# Mutating a minibinder against a DUF4178 domain

The target was a bacterial DUF4178 domain-containing protein.

Target sequence: MTAFMQSYQSFTKKELVAIVHSIPLGRESGGMMMELKLVKNGRIESAQEFMIKGDQWSIEGDILKWKDWLNFLGLHTMYNLSRVRGRYVDTQEEIQNTPTVYSLVDKEKDPVWRWLHKYGHKLPFITAVYGNTVFTYPSEEKTYEIYVTTSGFMLQVEEK

Starting binder: QLKEYLEKNERDQKEFKEVFLDFKKNNKDDEDYEYIYYFMRDRFIIFKIIYFKLKKMVEEEERQ

This is the structural model for those sequences.
Amino acid sequence: MTAFMQSYQSFTKKELVAIVHSIPLGRESGGMMMELKLVKNGRIESAQEFMIKGDQWSIEGDILKWKDWLNFLGLHTMYNLSRVRGRYVDTQEEIQNTPTVYSLVDKEKDPVWRWLHKYGHKLPFITAVYGNTVFTYPSEEKTYEIYVTTSGFMLQVEEK
Amino acid sequence: QLKEYLEKNERDQKEFKEVFLDFKKNNKDDEDYEYIYYFMRDRFIIFKIIYFKLKKMVEEEERQ
């Protein structure tokens, strides 16, 4: 019981999955430079830089929500980060501009997530499969952390 | 408490096995079959591990 519960507590904590630092390139350039660090098991697994047009950066992903009793027993939220994109606050700009989109898709996992969105409800352990997005403004002074929780992705400013 | 989780696991494992068998029978020609097959297989393995741990914990409680 105790060893299992300790393992369970480790699995239900929020998990850091990405770190974002972005620099606005000025109003005339109309974009930002975004550095995305993907985190796995507490370690930075990759770092990529993206040139993004728009007012805000956004990161999209997928979430598989387990039934509550499985989360209680320590089953990690399954997730995927699938896209980086630019976002305009003004809807007319969003309609009129060519979108900036970059893929983060893992080739082996993409067919699984497509299947899960369609048929995941057939699996007895799953509460839901859904898409989730976080976004905010670029800021040279701030670094953002993206966590996954049992409720989906959560965006926080790094405390310093 | 633990017995309830064990019973839930047993029912869900049986249902999952049926879904997995149906998938294997009816989807072998799908170009994405292999990716989905391994996803299901890996989840089945994890679910059995949880079942084994729950069963061991229930047995230890009953010895008291």

All structures and binding effects described here were computed, not measured.

## Mutant 1: Q13N + Y35F + L54Q

The binder with Q13N + Y35F + L54Q was predicted to bind far less avidly than the starting design, our template, which stayed in place. The binder's Gln13 had made no consistent contact, Tyr35 had rested against the target's Glu108 and Pro111, and Leu54 against its Leu73. The mutant could not be placed reliably on the target. A polar glutamine would be a poor partner for Leu73, but the three mutations could not be judged separately.

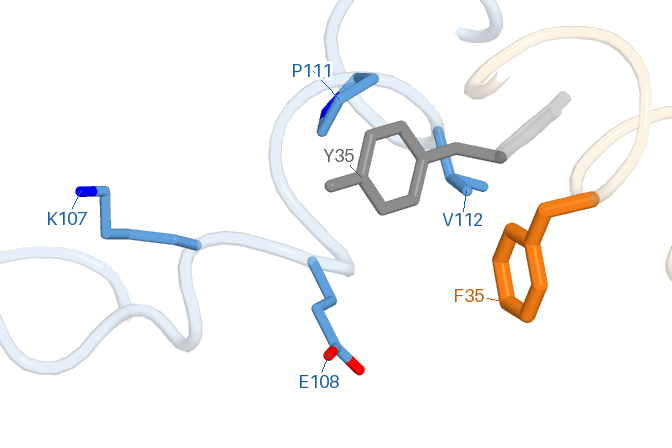
Y35F near the target's Lys107, Glu108, Pro111 and Val112, with the old side chain gray, the new one orange and target residues blue. Only one of the repeated predictions is pictured each time, with dashes for its possible hydrogen bonds; the text counts only contacts that most of the models share.

## Mutant 2: D32N + F39P + I50L

Taken together, D32N + F39P + I50L appeared to disfavor predicted binding strongly, leaving no trustworthy model of the complex. In the template, loop residue Asp32 had touched the target's Pro111, Phe39 had nestled among its Met78, Val112 and Leu116, and Ile50 had grazed its Leu70 and Leu73. Proline was the natural suspect, since it removed a large hydrophobic side chain and tends to break helices.

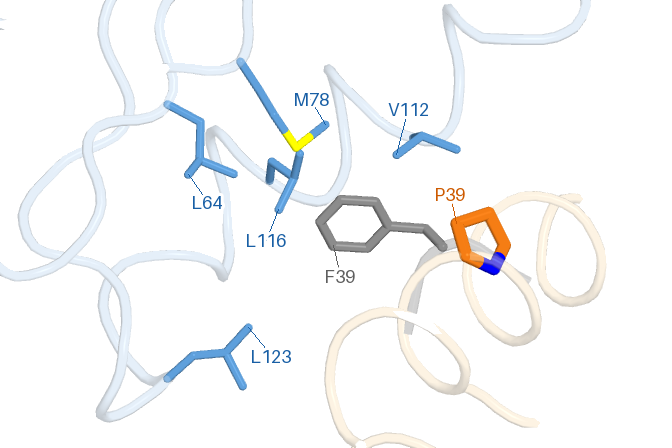
F39P beside the target's Leu64, Met78, Val112, Leu116 and Leu123.

## Mutant 3: F47A

F47A was a probable impairment to binding, and a large one. The binder's Phe47, on helix 2, had lain against the target's Leu70 and Phe125. With only alanine's methyl group there, no convincing bound arrangement emerged. This greasy patch apparently needed a substantial side chain to cover it.

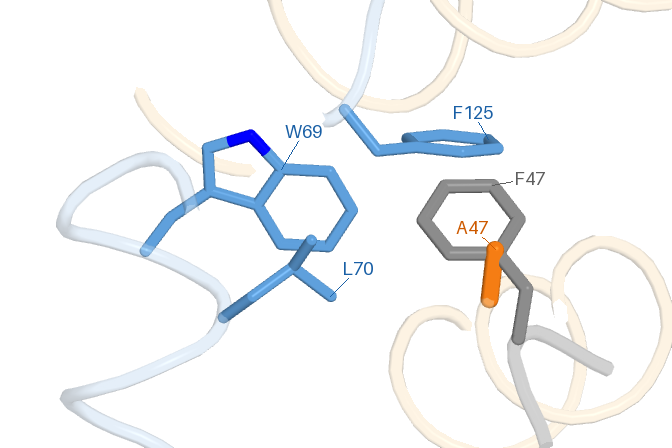
F47A with the target's Trp69, Leu70 and Phe125.

## Mutant 4: K8H

With K8H introduced, the forecast for binding was essentially no change. Lys8, on the binder's helix 1, had leaned on the target's Trp69, and histidine did the same. The binder's Phe47 also picked up a contact with the target's Trp66, to no evident benefit. The template kept its lysine.

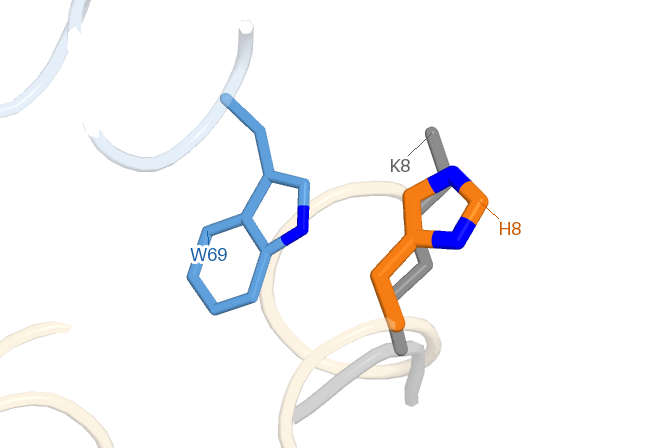
K8H next to the target's Trp69.

## Mutant 5: L2I + D12Q + E15I

For L2I + D12Q + E15I, the computed binding verdict was much worse, and the mutations were dropped. The binder's Leu2 had lacked a regular partner, while Asp12 and Glu15 had both met the target's Pro124. The mutant's position on the target was too uncertain to read contacts from. Removing two negative charges near target lysines may have hurt, though no single mutation could be blamed.

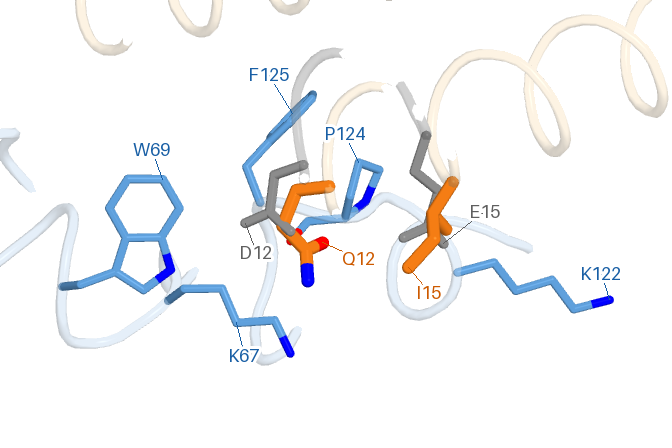
D12Q + E15I near the target's Lys67, Trp69, Lys122, Pro124 and Phe125.

## Mutant 6: Y35S

The modelled interface with Y35S was likely about as good as the template's. The binder's Tyr35 had covered the target's Glu108 and Pro111, whereas the small serine only brushed Glu108 and Val112. Losing a whole aromatic ring at so little cost suggested that this contact contributed little. The template was left as it was.

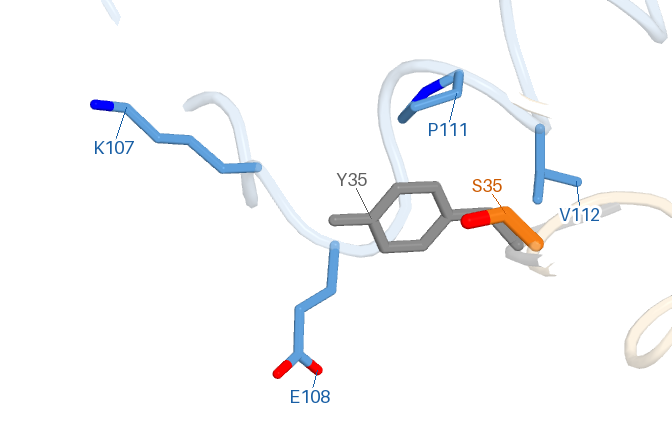
Y35S with the target's Lys107, Glu108, Pro111 and Val112.

## Mutant 7: F16K

The binder with F16K was expected to hold the target far less tightly than the template did. Phe16, on helix 1, had spanned the target's Leu123, Pro124 and Phe125, and lysine retained only Phe125. New contacts from the binder's Phe23 to the target's Trp115, and from Phe47 to Trp66, did not compensate. A flexible, charged side chain was presumably a poor substitute for a flat ring on this nonpolar loop.

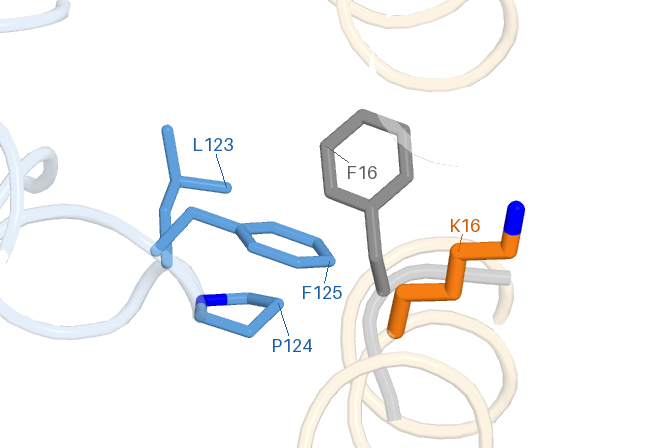
F16K against the target's Leu123, Pro124 and Phe125.

## Mutant 8: D32K + R43L + L54F

As a set, D32K + R43L + L54F appeared to disfavor binding in the prediction and was not kept. Each new side chain preserved its predecessor's partner on the target: Lys32 with Pro111, Leu43 with Trp66, and Phe54 with Leu73. Phe54 also reached the target's Trp69, and the binder's Phe47 gained Trp66. The contacts did not explain the decline.

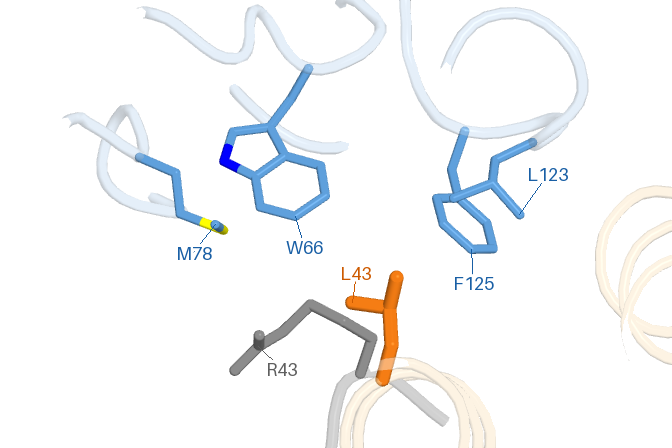
R43L among the target's Trp66, Met78, Leu123 and Phe125.

## Mutant 9: K8E

K8E was a probable improvement in binding, and this mutant became the template. Where the binder's Lys8 had simply rested on the target's Trp69, glutamate kept that contact, added a hydrogen bond to it and formed a salt bridge with the target's Lys67. Elsewhere, the binder's Phe47 gained the target's Trp66 and Ile50 settled onto Leu70, while Tyr5 lost Phe72.

Histidine at this position had made no real difference, so the benefit probably came from offering Lys67 an opposite charge.

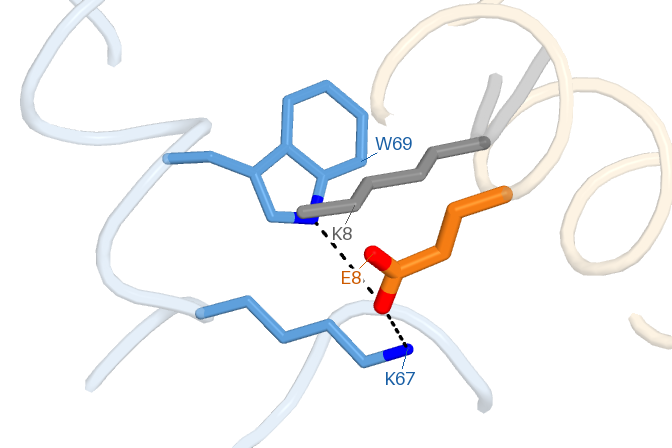
K8E with the target's Lys67 and Trp69.

## Mutant 10: V19F

When V19F was introduced, predicted binding hardly moved. Val19, on the binder's helix 1, had only skimmed the target's Lys122 and Leu123. Phenylalanine pressed against both and extended to Trp115. The extra contact brought no clear advantage, and valine stayed.

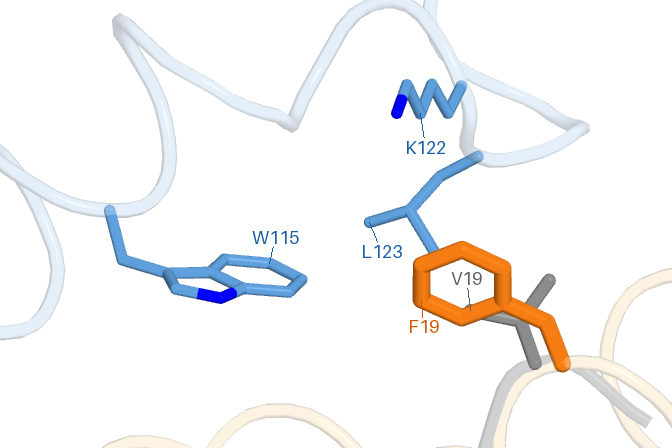
V19F near the target's Trp115, Lys122 and Leu123.

## Mutant 11: L54P

With L54P in the binder, modelled binding worsened sharply. Leu54 had paired with the target's Leu73, and the proline mutant found no dependable position on the target. Proline lacks both leucine's reach and the backbone NH that a helix needs, so it may have distorted helix 2 as well as giving up the contact.

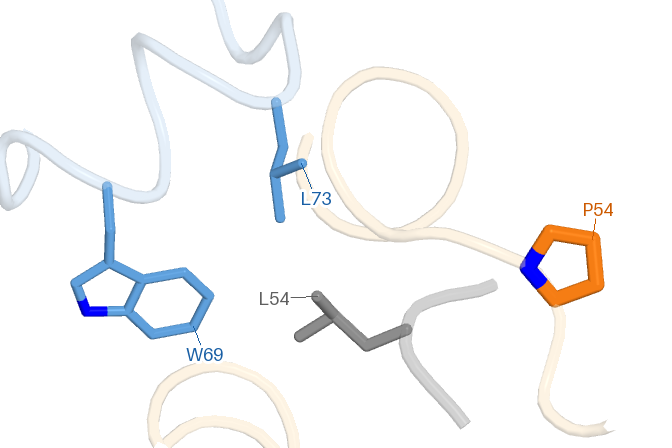
L54P laid onto the template's pose, with the target's Trp69 and Leu73.

## Mutant 12: D12N + L54I

The predicted interface for D12N + L54I was likely worse than that of the template, which was retained. The binder's Asp12 now had a salt bridge to the target's Lys67. Neutral asparagine lost it, while still touching Pro124 and Phe125. Ile54 kept leucine's contact with the target's Leu73, but the binder's Phe47 slipped off Leu75. The missing charge was a plausible cause, although isoleucine, less comfortable in helices than leucine, could have contributed.

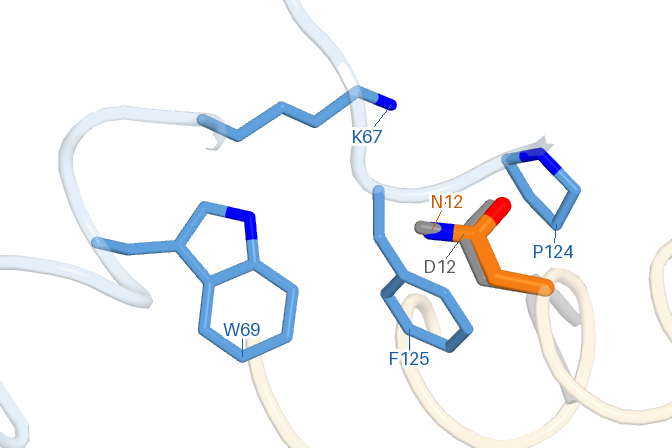
D12N with the target's Lys67, Trp69, Pro124 and Phe125.

## Mutant 13: N9A + F47L + I50K

The binder with N9A + F47L + I50K was predicted to bind more avidly than the template, and it took over that role. Ala9 touched the target's Trp69, as asparagine had. Leu47 kept phenylalanine's contacts with the target's Leu70 and Phe125, giving up Trp66 and Leu75 for Trp69. Lys50 retained isoleucine's contact with Leu70, and also lay along the target's Leu73 and hydrogen-bonded to its backbone.

On helix 1, the binder's Leu2 gained the target's Phe72 and Tyr5 gained Asp68 and Phe72, while Asp12 lost Phe125. Credit belonged to the three mutations jointly, but leucine was evidently large enough at position 47, where alanine had not been.

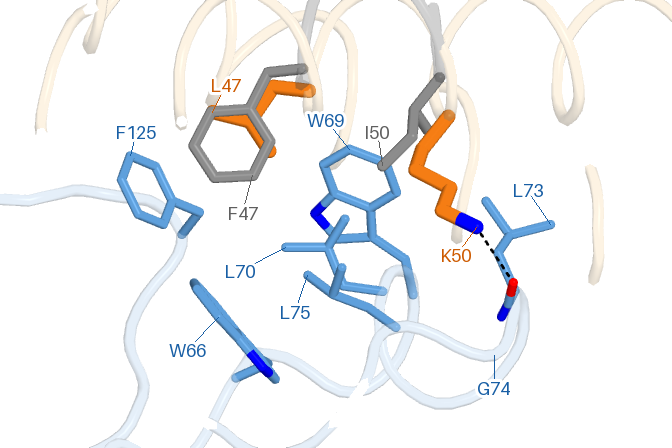
F47L + I50K among the target's Trp66, Trp69, Leu70, Leu73, Gly74, Leu75 and Phe125.

## Mutant 14: E8D + A9Q + D32Q

In combination, E8D + A9Q + D32Q appeared highly unfavorable to predicted binding, and no credible complex was obtained. In the template, Glu8 had formed a salt bridge with the target's Lys67, and both it and Ala9 had touched Trp69. Asp32 had contacted the target's Pro111 and paired with its Arg114. A shorter acid might struggle to reach Lys67, and glutamine might crowd Trp69, but neither effect was isolated.

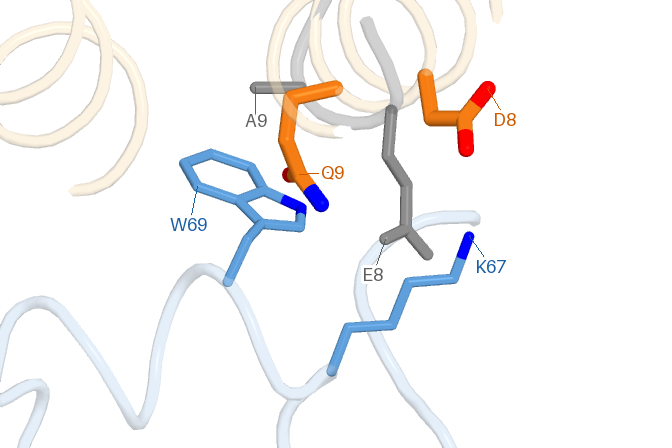
E8D + A9Q laid onto the template's pose, beside the target's Lys67 and Trp69.

## Mutant 15: R11K + K50L

R11K + K50L was a probable wash for binding, so the template stood. Neither arginine nor lysine at binder position 11 engaged the target consistently. Leu50 gave up lysine's backbone hydrogen bond and its contact with the target's Leu70, but stayed on Leu73 and added Leu75. Either that hydrogen bond mattered little or the new hydrophobic contact made up for it.

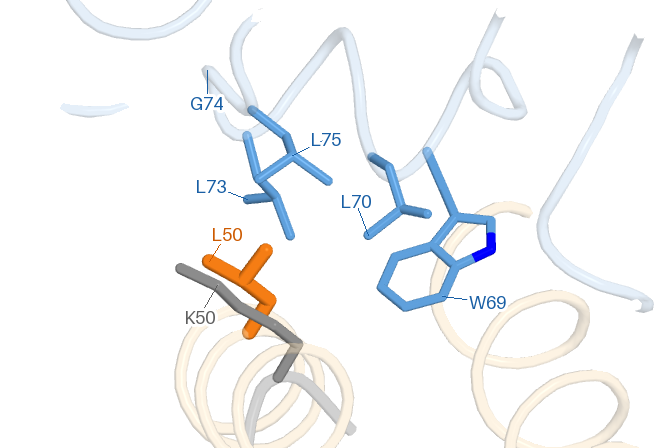
K50L near the target's Trp69, Leu70, Leu73, Gly74 and Leu75.

## Mutant 16: V19F

With V19F introduced into the updated template, the computed verdict for binding was no real change. As in mutant 10, the binder's phenylalanine turned valine's glancing touches on the target's Lys122 and Leu123 into full contacts and added Trp115. On both templates, then, there was room for bulk but no reward, and valine remained.

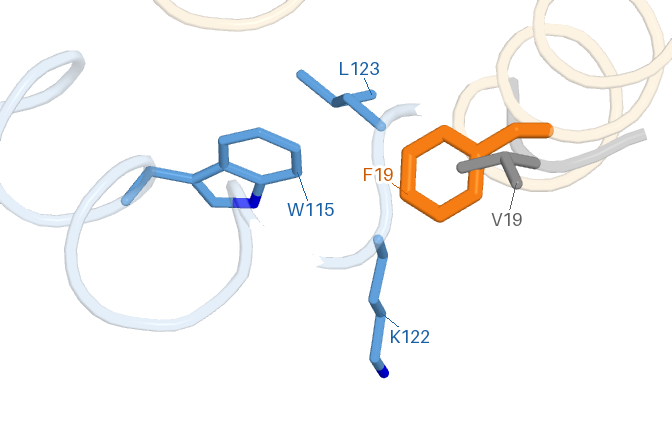
V19F on the updated template, with the target's Trp115, Lys122 and Leu123.

## Mutant 17: D32N

With D32N in the binder, predicted binding held steady, and the mutation was not adopted. Asparagine stayed on the target's Pro111 but lost aspartate's salt bridge to Arg114, and the binder's Ile36 lost touch with the target's Val112. An ion pair from a loop may be worth little if water competes for it. This result also made D32N an unlikely explanation for mutant 2.

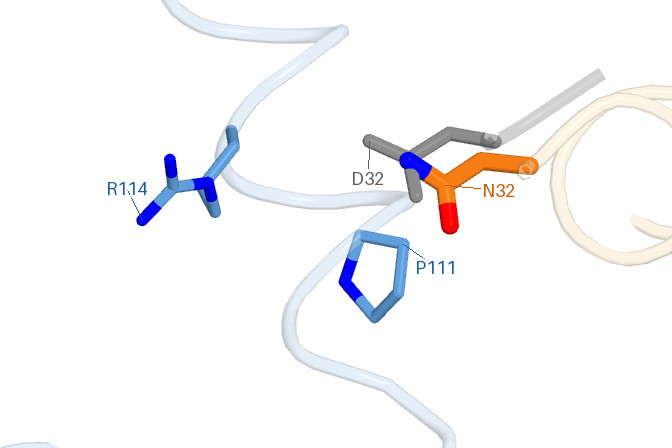
D32N beside the target's Pro111 and Arg114.

## Mutant 18: Y38R + R43M

The modelled interface for Y38R + R43M was likely better than the template's, and both mutations were carried forward. Binder position 38 had no lasting target contact as either tyrosine or arginine. Met43 lay against the target's Trp66 and Phe125, as Arg43 had, while the binder's Phe39 gained the target's Leu123 and Ile46 gained Leu75.

A flexible, uncharged methionine may have suited these aromatic neighbors better than arginine. Still, it was never tested alone, and leucine here had been part of the weaker prediction for mutant 8.

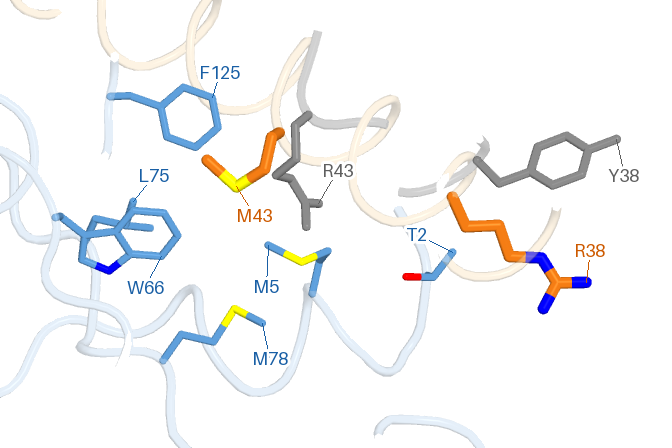
Y38R + R43M with the target's Thr2, Met5, Trp66, Leu75, Met78 and Phe125.

## What the target wants from a binder

The best design was mutant 18, which carried K8E + N9A + Y38R + R43M + F47L + I50K. Its interface was modelled with confidence, and its predicted binding was far better than the starting design's.

Final binder: QLKEYLEEAERDQKEFKEVFLDFKKNNKDDEDYEYIYRFMRDMFIILKIKYFKLKKMVEEEERQ

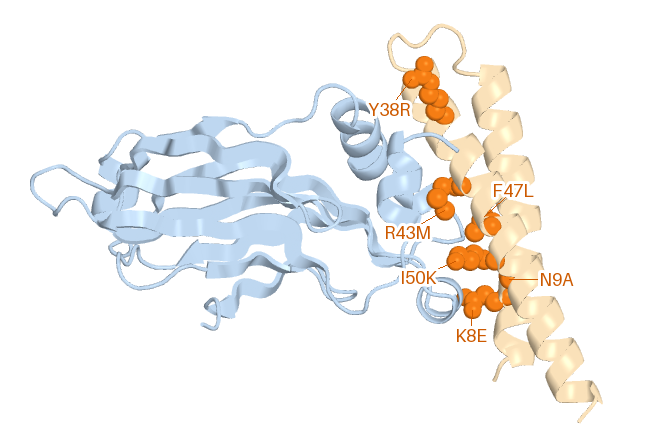
The final complex, with the target pale blue, the binder pale orange and side chains that differ from the start as orange spheres.

The predictions favored hydrophobic coverage from both binder helices. The clearest needs were a large nonpolar residue at 16, phenylalanine here, on the target's Leu123 to Phe125 loop, and leucine or phenylalanine at 47, against its Leu70 and Phe125. With less direct evidence, they supported the binder's Phe39 on the target's Met78, Val112, Leu116 and Leu123, and Met43 on Trp66 and Phe125. Every mutant that replaced the binder's Leu54, a partner of the target's Leu73, fared worse.

They also favored negative charge facing the target's Lys67, from glutamate at binder position 8 and probably aspartate at 12. The binder's Ala9 fitted against the target's Trp69, and position 50 accepted lysine or leucine. Bulk at 19, the ring at 35 and the charge at 32 seemed to matter little.

The changes to avoid, by these predictions, were lysine at binder position 16, alanine at 47, proline within helix 2 and, more tentatively, loss of the acid at 12.